# Mutations in a minibinder against a family 1 glycosyltransferase

The target is a glycosyltransferase family 1 protein from Pseudomonadota.

Target sequence: MGASVKPKQLIFAFPGDLSTPTGGYAYDRRIIEGLRDLGWQIELLSLGYDFPYPSQETIAKARQLLLNLRLDIPVVMDGLALGVLPEIVAELATRHPIIALIHHPLALETGLSIEQADILKASEALSLRHVKQVIVNSPTTAQHVAKFLGVQEQSIQVVFPGTDRPVLINPPEISPLSPSEGLHLLSVGSVIHRKGFDVLIAALQPLADLPWTLSIAGDISRDDVALKKLQEDIHYFGFKDRVHVLGVVTAEHMELLYGQADIFVLASRFEGYGMAYAEALARGLPVIGTNAGAISETVPAGAGLLVPPDDIKSLTAALRKVMQDRNYRFELSQGARKVAAQQSTWEDSAKRFSEIIYSFAFSDEN

Starting binder sequence: MQKLILRVRGRSVSEEERERALRKVRERMKGYKGVEIEVFDNFIAVKYEGMIYIYSAKDGKLIWKLRFFDDVEIISEQVE

Structure prediction before any mutation:
């Protein structure tokens, strides 16, 4: 036994609460779980709740937490916090190997002023100069980190999110007198401006003559303005009995929704990967989406129909086509099943994540 | 093999109704390849291209559907 054994220890630093039901936190949770299954001992470090706009008090507390860590343990830091703490990251890097986890470059968030975006871009670029590697969720995000934030391509690694395999869930009691007519549309995502539910509801208005329902599953607590707009549009168009805003549902309920759905539709303005699209594809659903961010990588031609973001007319046309053309809907479903066969599991993603940490956090062993 | 358990509440459909519904379902499936049809007292199950469609045996209307990826055995259970 002559070879040294490197301990599998790391600190995972993140903003807020890992239990938050959003795509970025879901990625973090599932990677942490997978790394623990591979034998990593992980210390979780919450850096506060007001990221990416931390108060001076939050910054001071984050400094205290990060700079009191035991030396030389690798730190994986979520980009929502890392991107706005460049001075702390610079100092931390003298004590720890740092790996950045970037779900979405901060300056690319929708709704920012030019000035806000420039400040966030400069801050994130400065932070990233001090890390050993940058892990991103897609080739599109890798390109943005390289070209927009100035990170060397050899310092960027893609670790795709995993996708769960579908689970057969028995339906609730059925009755021969309980008819089910029309098409069931499903959309999954937090009710926030970036997910484009305003665009989706507007696109459905000219389709009121078709027999459809829409279920929207996801957190409704994060953007009061987006939720109010969604509720107002549902009322204004007379869709109260057709559009169901469900909030967060259980995993079992989510599988029933996938099983009942005929079409998955999500009109996101931007996605760093699009986990909701990937989960729909894993269930063989025809997908209607937008050509924004990484969505065309997650939903290739033949598995879905993509329209420009914010293009209500094009979305209406795509919805009408998929609703009215059953053969085309079947072709898209077959395309979805083909894509699903090639999707990573969370075990695959965690294994790759583990290999990156081990290789680059301990690279000085030559 | 996975099992799909359909829990049924309500009165049995008459034989005449069931036969009429089955004819509607068969006509709907006419010309499709690989259709498997299984008849139960209160519903008609159709497997086709990765989907299971559950039709009412009373009137032949669709009442449930789901996607499957592995072989599935359909089991009917009467609920009290």
């Amino acid at each position: 036994m002559g070879a040294s054994v490197k301990p599998k220890q790391l600190i995972f630093a993140f903003p807020g609460d890992l239990s938050t039901p959003t795509g970025g936190y879901a990625y973090d949770r599932r990677i942490i779980e997978g790394l623990r299954d591979l034998g990593w001992q992980i210390e979780l470090l919450s850096l506060g709740y007001d990221f990416p706009y931390p108060s001076q008090e939050t910054i001071a507390k984050a400094r205290q937490l990060l700079l009191n860590l035991r030396l030389d343990i690798p730190v994986v830091m979520d980009g929502l916090a890392l991107g706005v703490l460049p001075e702390i990251v610079a100092e931390l890097a003298t004590r720890h190997p740092i790996i950045a986890l970037i779900h979405h470059p901060l300056a690319l968030e929708t709704g920012l002023s030019i000035e806000q975006a420039d400040i966030l871009k400069a801050s994130e670029a400065l932070s990233l100069r001090h890390v050993k590697q940058v892990i991103v969720n897609s080739p599109t995000t890798a390109q943005h980190v390289a070209k927009f934030l100035g990170v060397q391509e050899q310092s960027i690694q893609v670790v795709f999110p995993g996708t769960d395999r579908p689970v057969l869930i028995n339906p609730p009691e059925i009755s021969p007198l309980s008819p089910s007519e029309g098409l069931h549309l499903l959309s999954v995502g937090s009710v926030i401006h970036r997910k484009g539910f305003d665009v989706l509801i507007a696109a459905l208005q000219p389709l009121a003559d078709l027999p459809w329902t829409l279920s929207i599953a996801g957190d409704i607590s994060r953007d009061d303005v987006a939720l109010k707009k969604l509720q107002e549009d549902i009322h204004y168009f007379g869709f109260k009995d057709r559009v169901h805003v469900l909030g967060v549902v259980t995993a079992e309920h989510m599988e029933l929704l996938y099983g009942q759905a005929d079409i998955f539709v999500l009109a996101s303005r931007f996605e760093g990967y699009g986990m909701a699209y990937a989960e729909a594809l894993a269930r063989g659903l025809p997908v209607i989406g937008t050509n924004a961010g990484a969505i065309s990588e997650t939903v290739p031609a033949g598995a879905g129909l993509l329209v420009p973001p914010d293009d209500i007319k094009s979305l209406t046309a795509a919805l009408r086509k998929v609703m009215q053309d059953r053969n085309y809907r079947f072709e898209l479903s077959q395309g979805a099943r083909k894509v699903a066969a090639q999707q990573s599991t969370w075990e695959d993603s965690a294994k790759r994540f583990s290999e990156i940490i081990y290789s680059f956090a301990f690279s000085d062993e030559n | 093999m996975q099992k799909l358990i359909l829990r049924v509440r309500g009165r049995s459909v008459s034989e005449e109704e069931r036969e009429r519904a089955l004819r509607k379902v068969r006509e709907r499936m006419k010309g499709y390849k690989g259709v498997e049809i299984e008849v139960f007292d209160n519903f008609i199950a159709v497997k086709y291209e990765g989907m299971i469609y559950i039709y009412s045996a009373k009137d032949g209307k669709l009442i449930w559907k789901l996607r499957f990826f592995d072989d599935v055995e359909i089991i009917s259970e009467q609920v009290e």

All structures and binding effects described here come from computation, not from experiment.

## Step 1: L6W

Is the binder weaker or stronger with L6W?

Prediction: Neither. L6, on the binder's first strand, rests against the target's loop residue P171, and tryptophan does the same. The larger ring finds no additional partner, while contacts elsewhere are both gained and lost. The starting design remains the parent, the best design so far and the one that receives the next mutation.

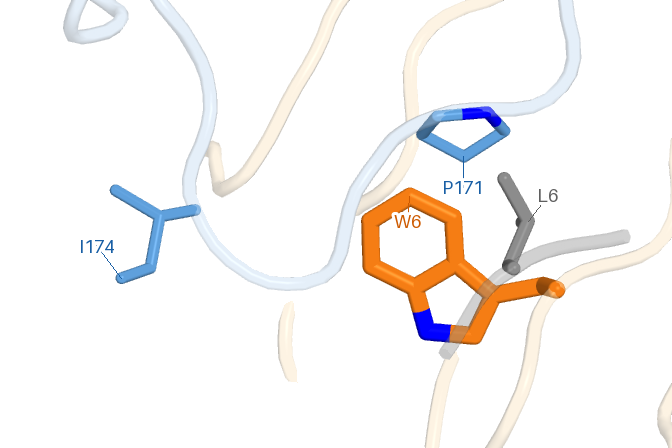
L6W beside target P171 and I174, with the old side chain in gray, the new one in orange and target residues in blue. Throughout, dashed lines are the polar contacts of just the one model drawn; only those that persist from model to model count as bonds in the text.

## Step 2: G50F

Is binding to the target enhanced by G50F?

Prediction: Yes, enhanced. In the parent, the binder's loop residue G50 offers only a backbone hydrogen bond to target R337. Phenylalanine gives up that bond but lies against F330, S333, Q334 and R337 on a target helix. The gain probably comes from covering surface that glycine cannot reach, including an aromatic partner in F330. G50F is carried forward.

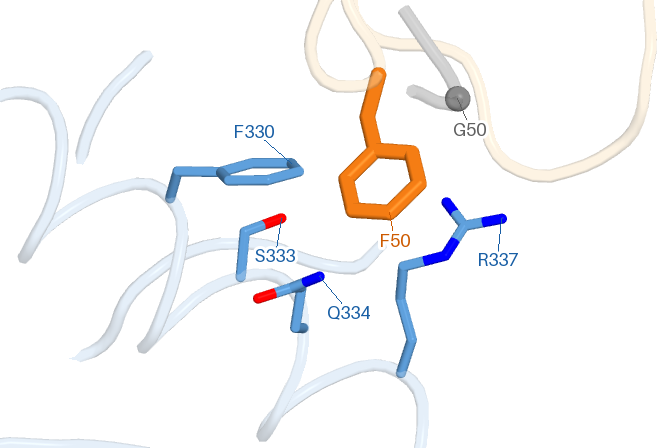
G50F with target F330, S333, Q334 and R337.

## Step 3: R67Y

Does R67Y hurt binding?

Prediction: Yes, it hurts badly. R67, on the binder's fifth strand, hydrogen-bonds to the target backbone at G259, A261, D262 and G284, as well as to S333, and it touches G259 and L285. With tyrosine, the binder cannot be placed reliably on the target, so its new contacts are unknown. A rigid ring with one hydroxyl likely cannot replace arginine's long reach and fan of hydrogen-bond donors. The parent keeps R67.

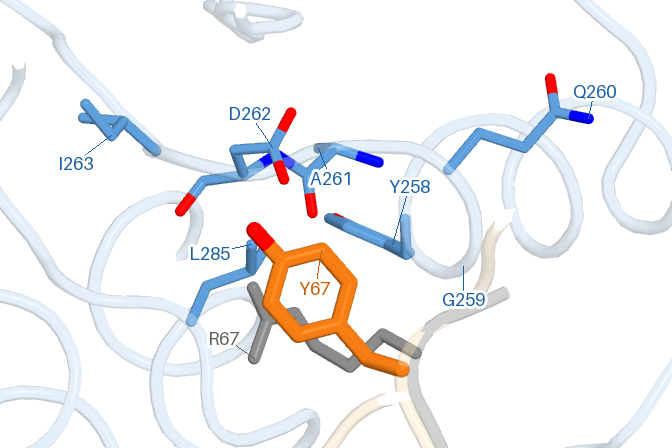
R67Y laid onto the parent's pose, among target residues Y258 to I263 and L285.

## Step 4: Y48A

Is complex formation favoured or disfavoured by Y48A?

Prediction: Favoured. Y48, on the binder's third strand, only grazes target R326, and alanine has no lasting contact with the target. The additions appear elsewhere: the backbone of binder G31 hydrogen-bonds to R326, and binder K33 meets target F330, although binder R7 loses its hold on target E173 and I174. Removing the bulky ring may let the binder loop carrying G31 and K33 settle against the target helix. Y48A joins G50F in the parent.

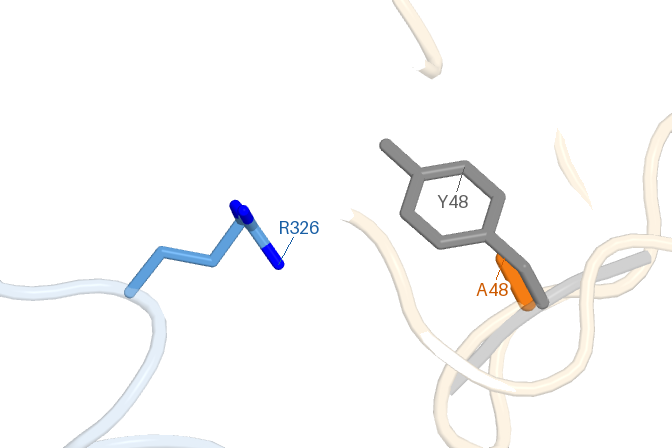
Y48A next to target R326.

## Step 5: F69V

What happens to binding when the binder carries F69V?

Prediction: Binding probably stays level. The binder's loop residue F69 sits among target P166, A282, R283, G284, R337 and A340. Valine covers less, but it keeps the contacts with P166 and R283 and the backbone hydrogen bond to R337. This suggests that those retained interactions supply most of what the position contributes. F69 stays in the parent.

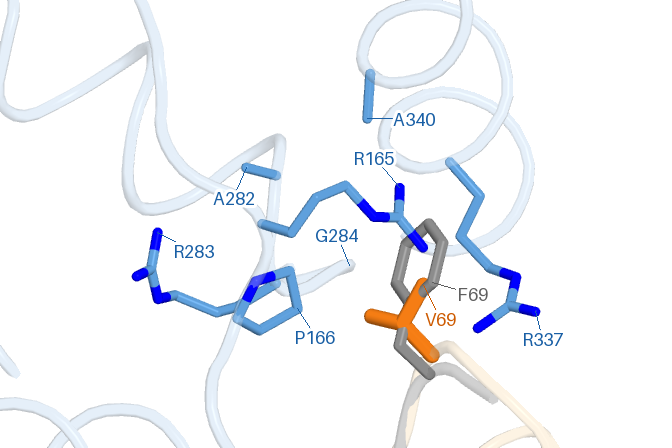
F69V with target residues including P166, R283, R337 and A340.

## Step 6: R9Y

Does R9Y make for a weaker or a stronger binder?

Prediction: Neither. R9, in a binder loop, forms a salt bridge with target E173, and tyrosine replaces it with a hydrogen bond to the same glutamate. In this parent, a neutral polar contact seems to serve about as well as the charge pair. The mutation is not carried forward.

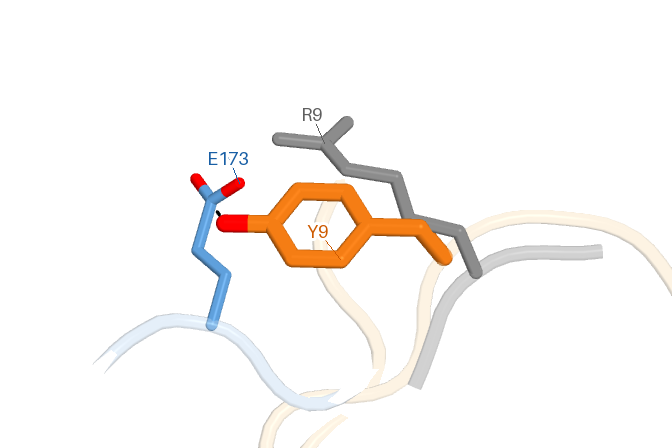
R9Y beside target E173.

## Step 7: K61R

Does K61R enhance binding to the target?

Prediction: No, binding is essentially unaltered. The binder's loop residue K61 has no persistent target contact. Arginine keeps the positive charge and adds a hydrogen bond to the backbone of target P176. Such a bond between loops may do little more than repay the cost of displacing water and fixing a flexible side chain. The parent is unchanged.

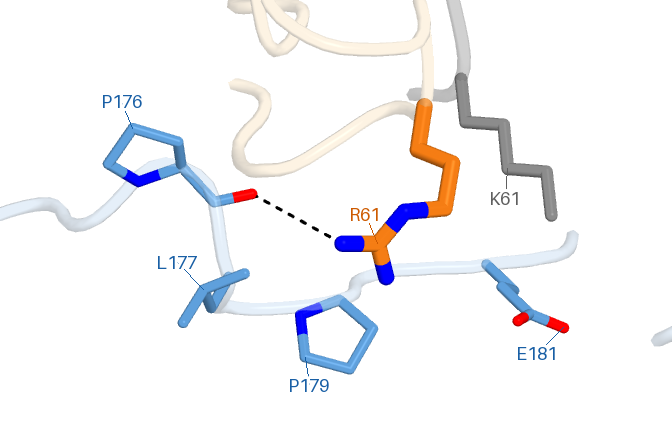
K61R near target P176, L177, P179 and E181.

## Step 8: E49L

Does E49L hurt the binder's hold on the target?

Prediction: Yes, it hurts binding. E49, in the binder loop next to F50, makes a salt bridge with target R326 and leans on F330. Leucine touches both residues but cannot pair with the arginine's charge. The contacts from binder G31 and K33 to the same target residues also disappear. Hydrophobic contact alone appears to be a poor substitute for the acid here. E49 is retained.

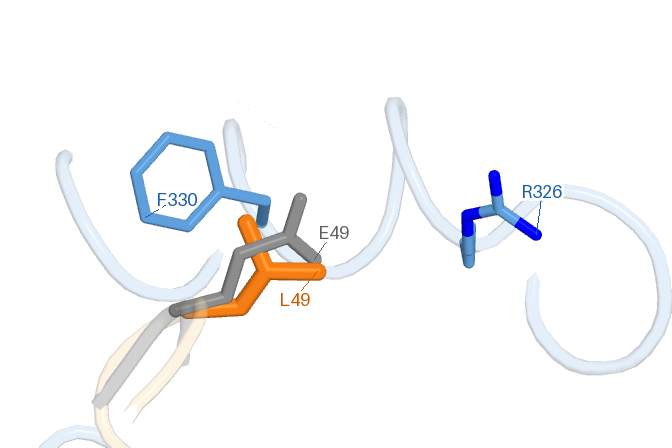
E49L with target R326 and F330.

## Step 9: L4F

Does L4F favour or disfavour formation of the complex?

Prediction: Neither; formation is about the same. L4, on the binder's first strand, contacts target N170. Phenylalanine keeps that contact and extends to P171 and I174 along the same target loop. As at binder position 6, a larger aromatic side chain brings no clear benefit, and the contacts do not explain why the wider coverage counts for so little. The parent keeps L4.

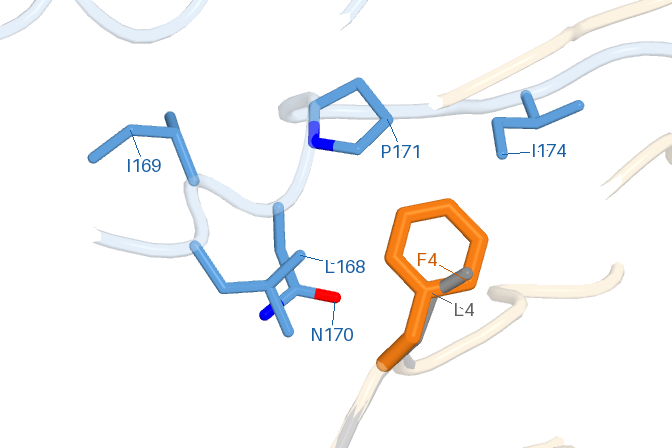
L4F alongside target L168, I169, N170, P171 and I174.

## Step 10: Q78S

What happens to binding of the target with Q78S?

Prediction: Binding probably improves. Neither glutamine nor serine at this binder loop position makes a stable target contact, so there is no direct explanation. Elsewhere, binder L6 gains contact with target P171, binder R7 regains its backbone hydrogen bond with target I174, and binder V8 comes against I174, while binder L66 leaves target L168. The smaller residue may indirectly help the binder's N-terminal segment lie along the target loop. The parent becomes Y48A/G50F/Q78S.

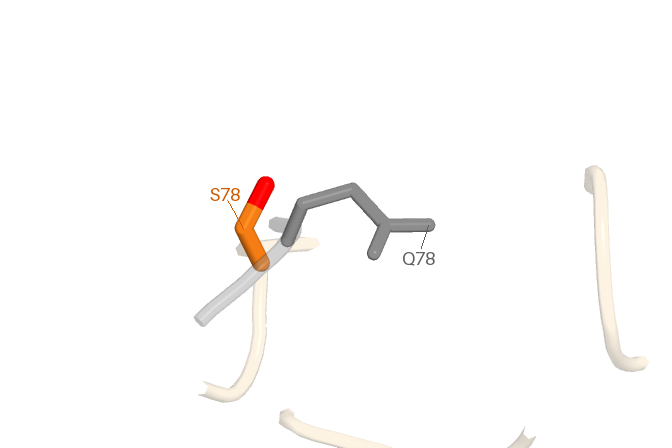
Q78S, with no target residue near enough to be drawn.

## Step 11: R9Y

Weaker or stronger: R9Y in the parent that now carries Q78S?

Prediction: Weaker. Here binder R9 lies against target E173, forms a salt bridge with it, and shares a backbone hydrogen bond with target I174. Tyrosine merely touches E173. Binder L6, R7 and V8 also lose the contacts they gained in step 10, and new ones from binder L4 and F43 apparently do not compensate.

The same mutation is neutral in step 6, where tyrosine hydrogen-bonds to E173. Its cost may therefore depend on how closely this segment already follows the target loop. R9 stays.

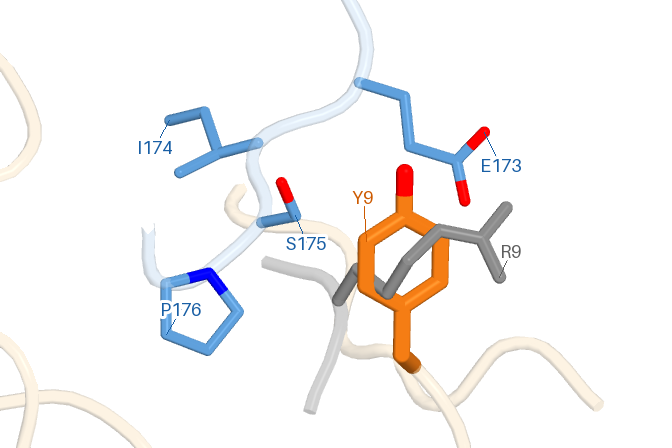
R9Y with the parent laid onto the variant's pose, beside target E173, I174, S175 and P176.

## Step 12: F50L

Is binding enhanced in the F50L variant?

Prediction: No, it is greatly diminished. Leucine at binder position 50 still reaches target F330, S333 and R337, but it loses Q334. Further away, binder V8 and R9 lose contacts with target I174, and the salt bridge from binder R28 to target E181 breaks, although binder L4, L6 and L66 gain contacts along the target loop. Since phenylalanine outperforms both glycine and leucine, its broad, flat ring probably matters beyond simple hydrophobicity. The parent keeps F50.

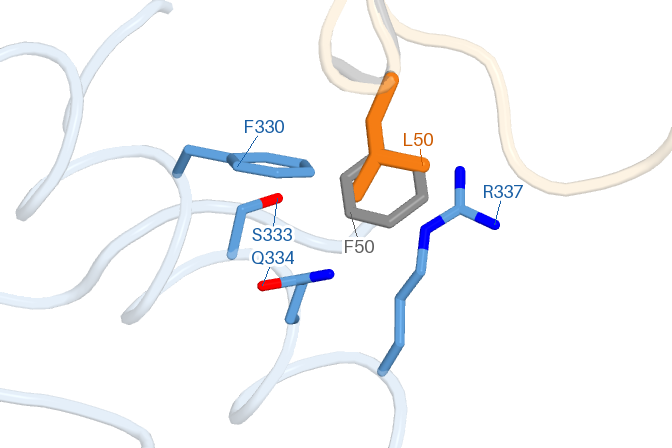
F50L against target F330, S333, Q334 and R337.

## Step 13: F69Y

Is binding hurt by F69Y?

Prediction: No, binding is essentially unchanged. Tyrosine at binder position 69 gives up phenylalanine's packing against target A282, G284, R337 and A340. Like valine, it preserves the contacts with P166 and R283 and the backbone hydrogen bond to R337, which supports the idea that these matter more than the exact side chain. F69 is retained.

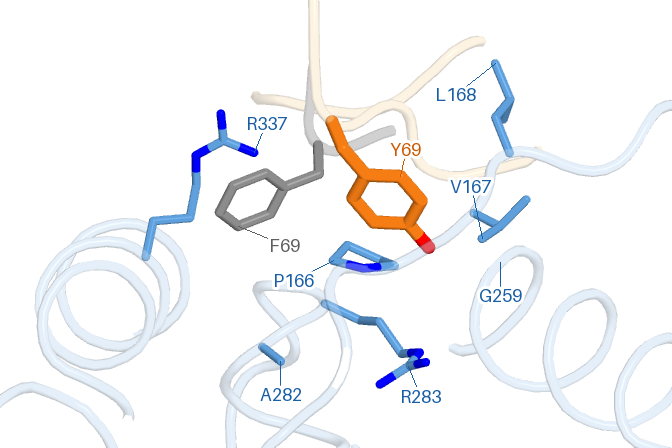
F69Y with target residues including P166, A282, R283 and R337.

## Which design comes out best?

The best design is Y48A/G50F/Q78S. It is predicted to bind far better than the starting binder, and its interface is modelled with confidence.

Final binder sequence: MQKLILRVRGRSVSEEERERALRKVRERMKGYKGVEIEVFDNFIAVKAEFMIYIYSAKDGKLIWKLRFFDDVEIISESVE

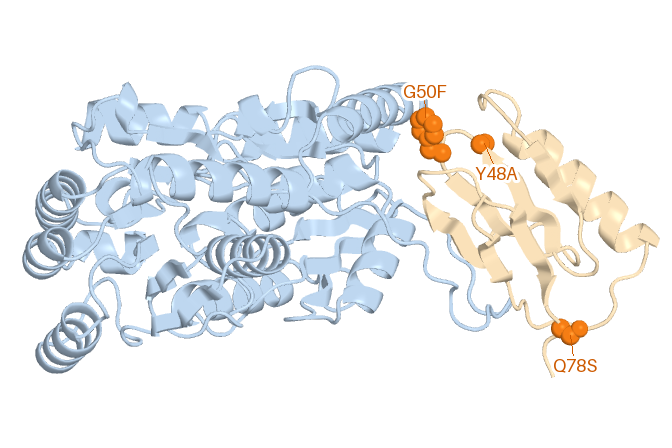
The whole final complex, with the target in pale blue, the binder in pale orange and the side chains of Y48A/G50F/Q78S as orange spheres.

## What does this target want from a binder?

The predictions most strongly favour arginine at binder position 67, where it bonds to the target backbone around A261, D262 and G284, and phenylalanine at position 50, where it covers the target helix from F330 to R337. Beside that ring, they favour glutamate at 49 to pair with target R326, and a small alanine over tyrosine at 48.

Along the target loop at E173 and I174, the favoured arrangement combines backbone hydrogen bonds with a salt bridge from binder R9, perhaps helped indirectly by serine at binder position 78. Binder position 69 is more forgiving, with phenylalanine, valine and tyrosine all meeting target P166 and R283.

The changes the predictions argue against are tyrosine at binder position 67 and leucine at 50 above all, followed by leucine at 49 and, once S78 is present, tyrosine at 9. Larger aromatics at 4 or 6 and arginine at 61 bring no predicted advantage, so added bulk or an extra contact is not in itself a sign of a better binder.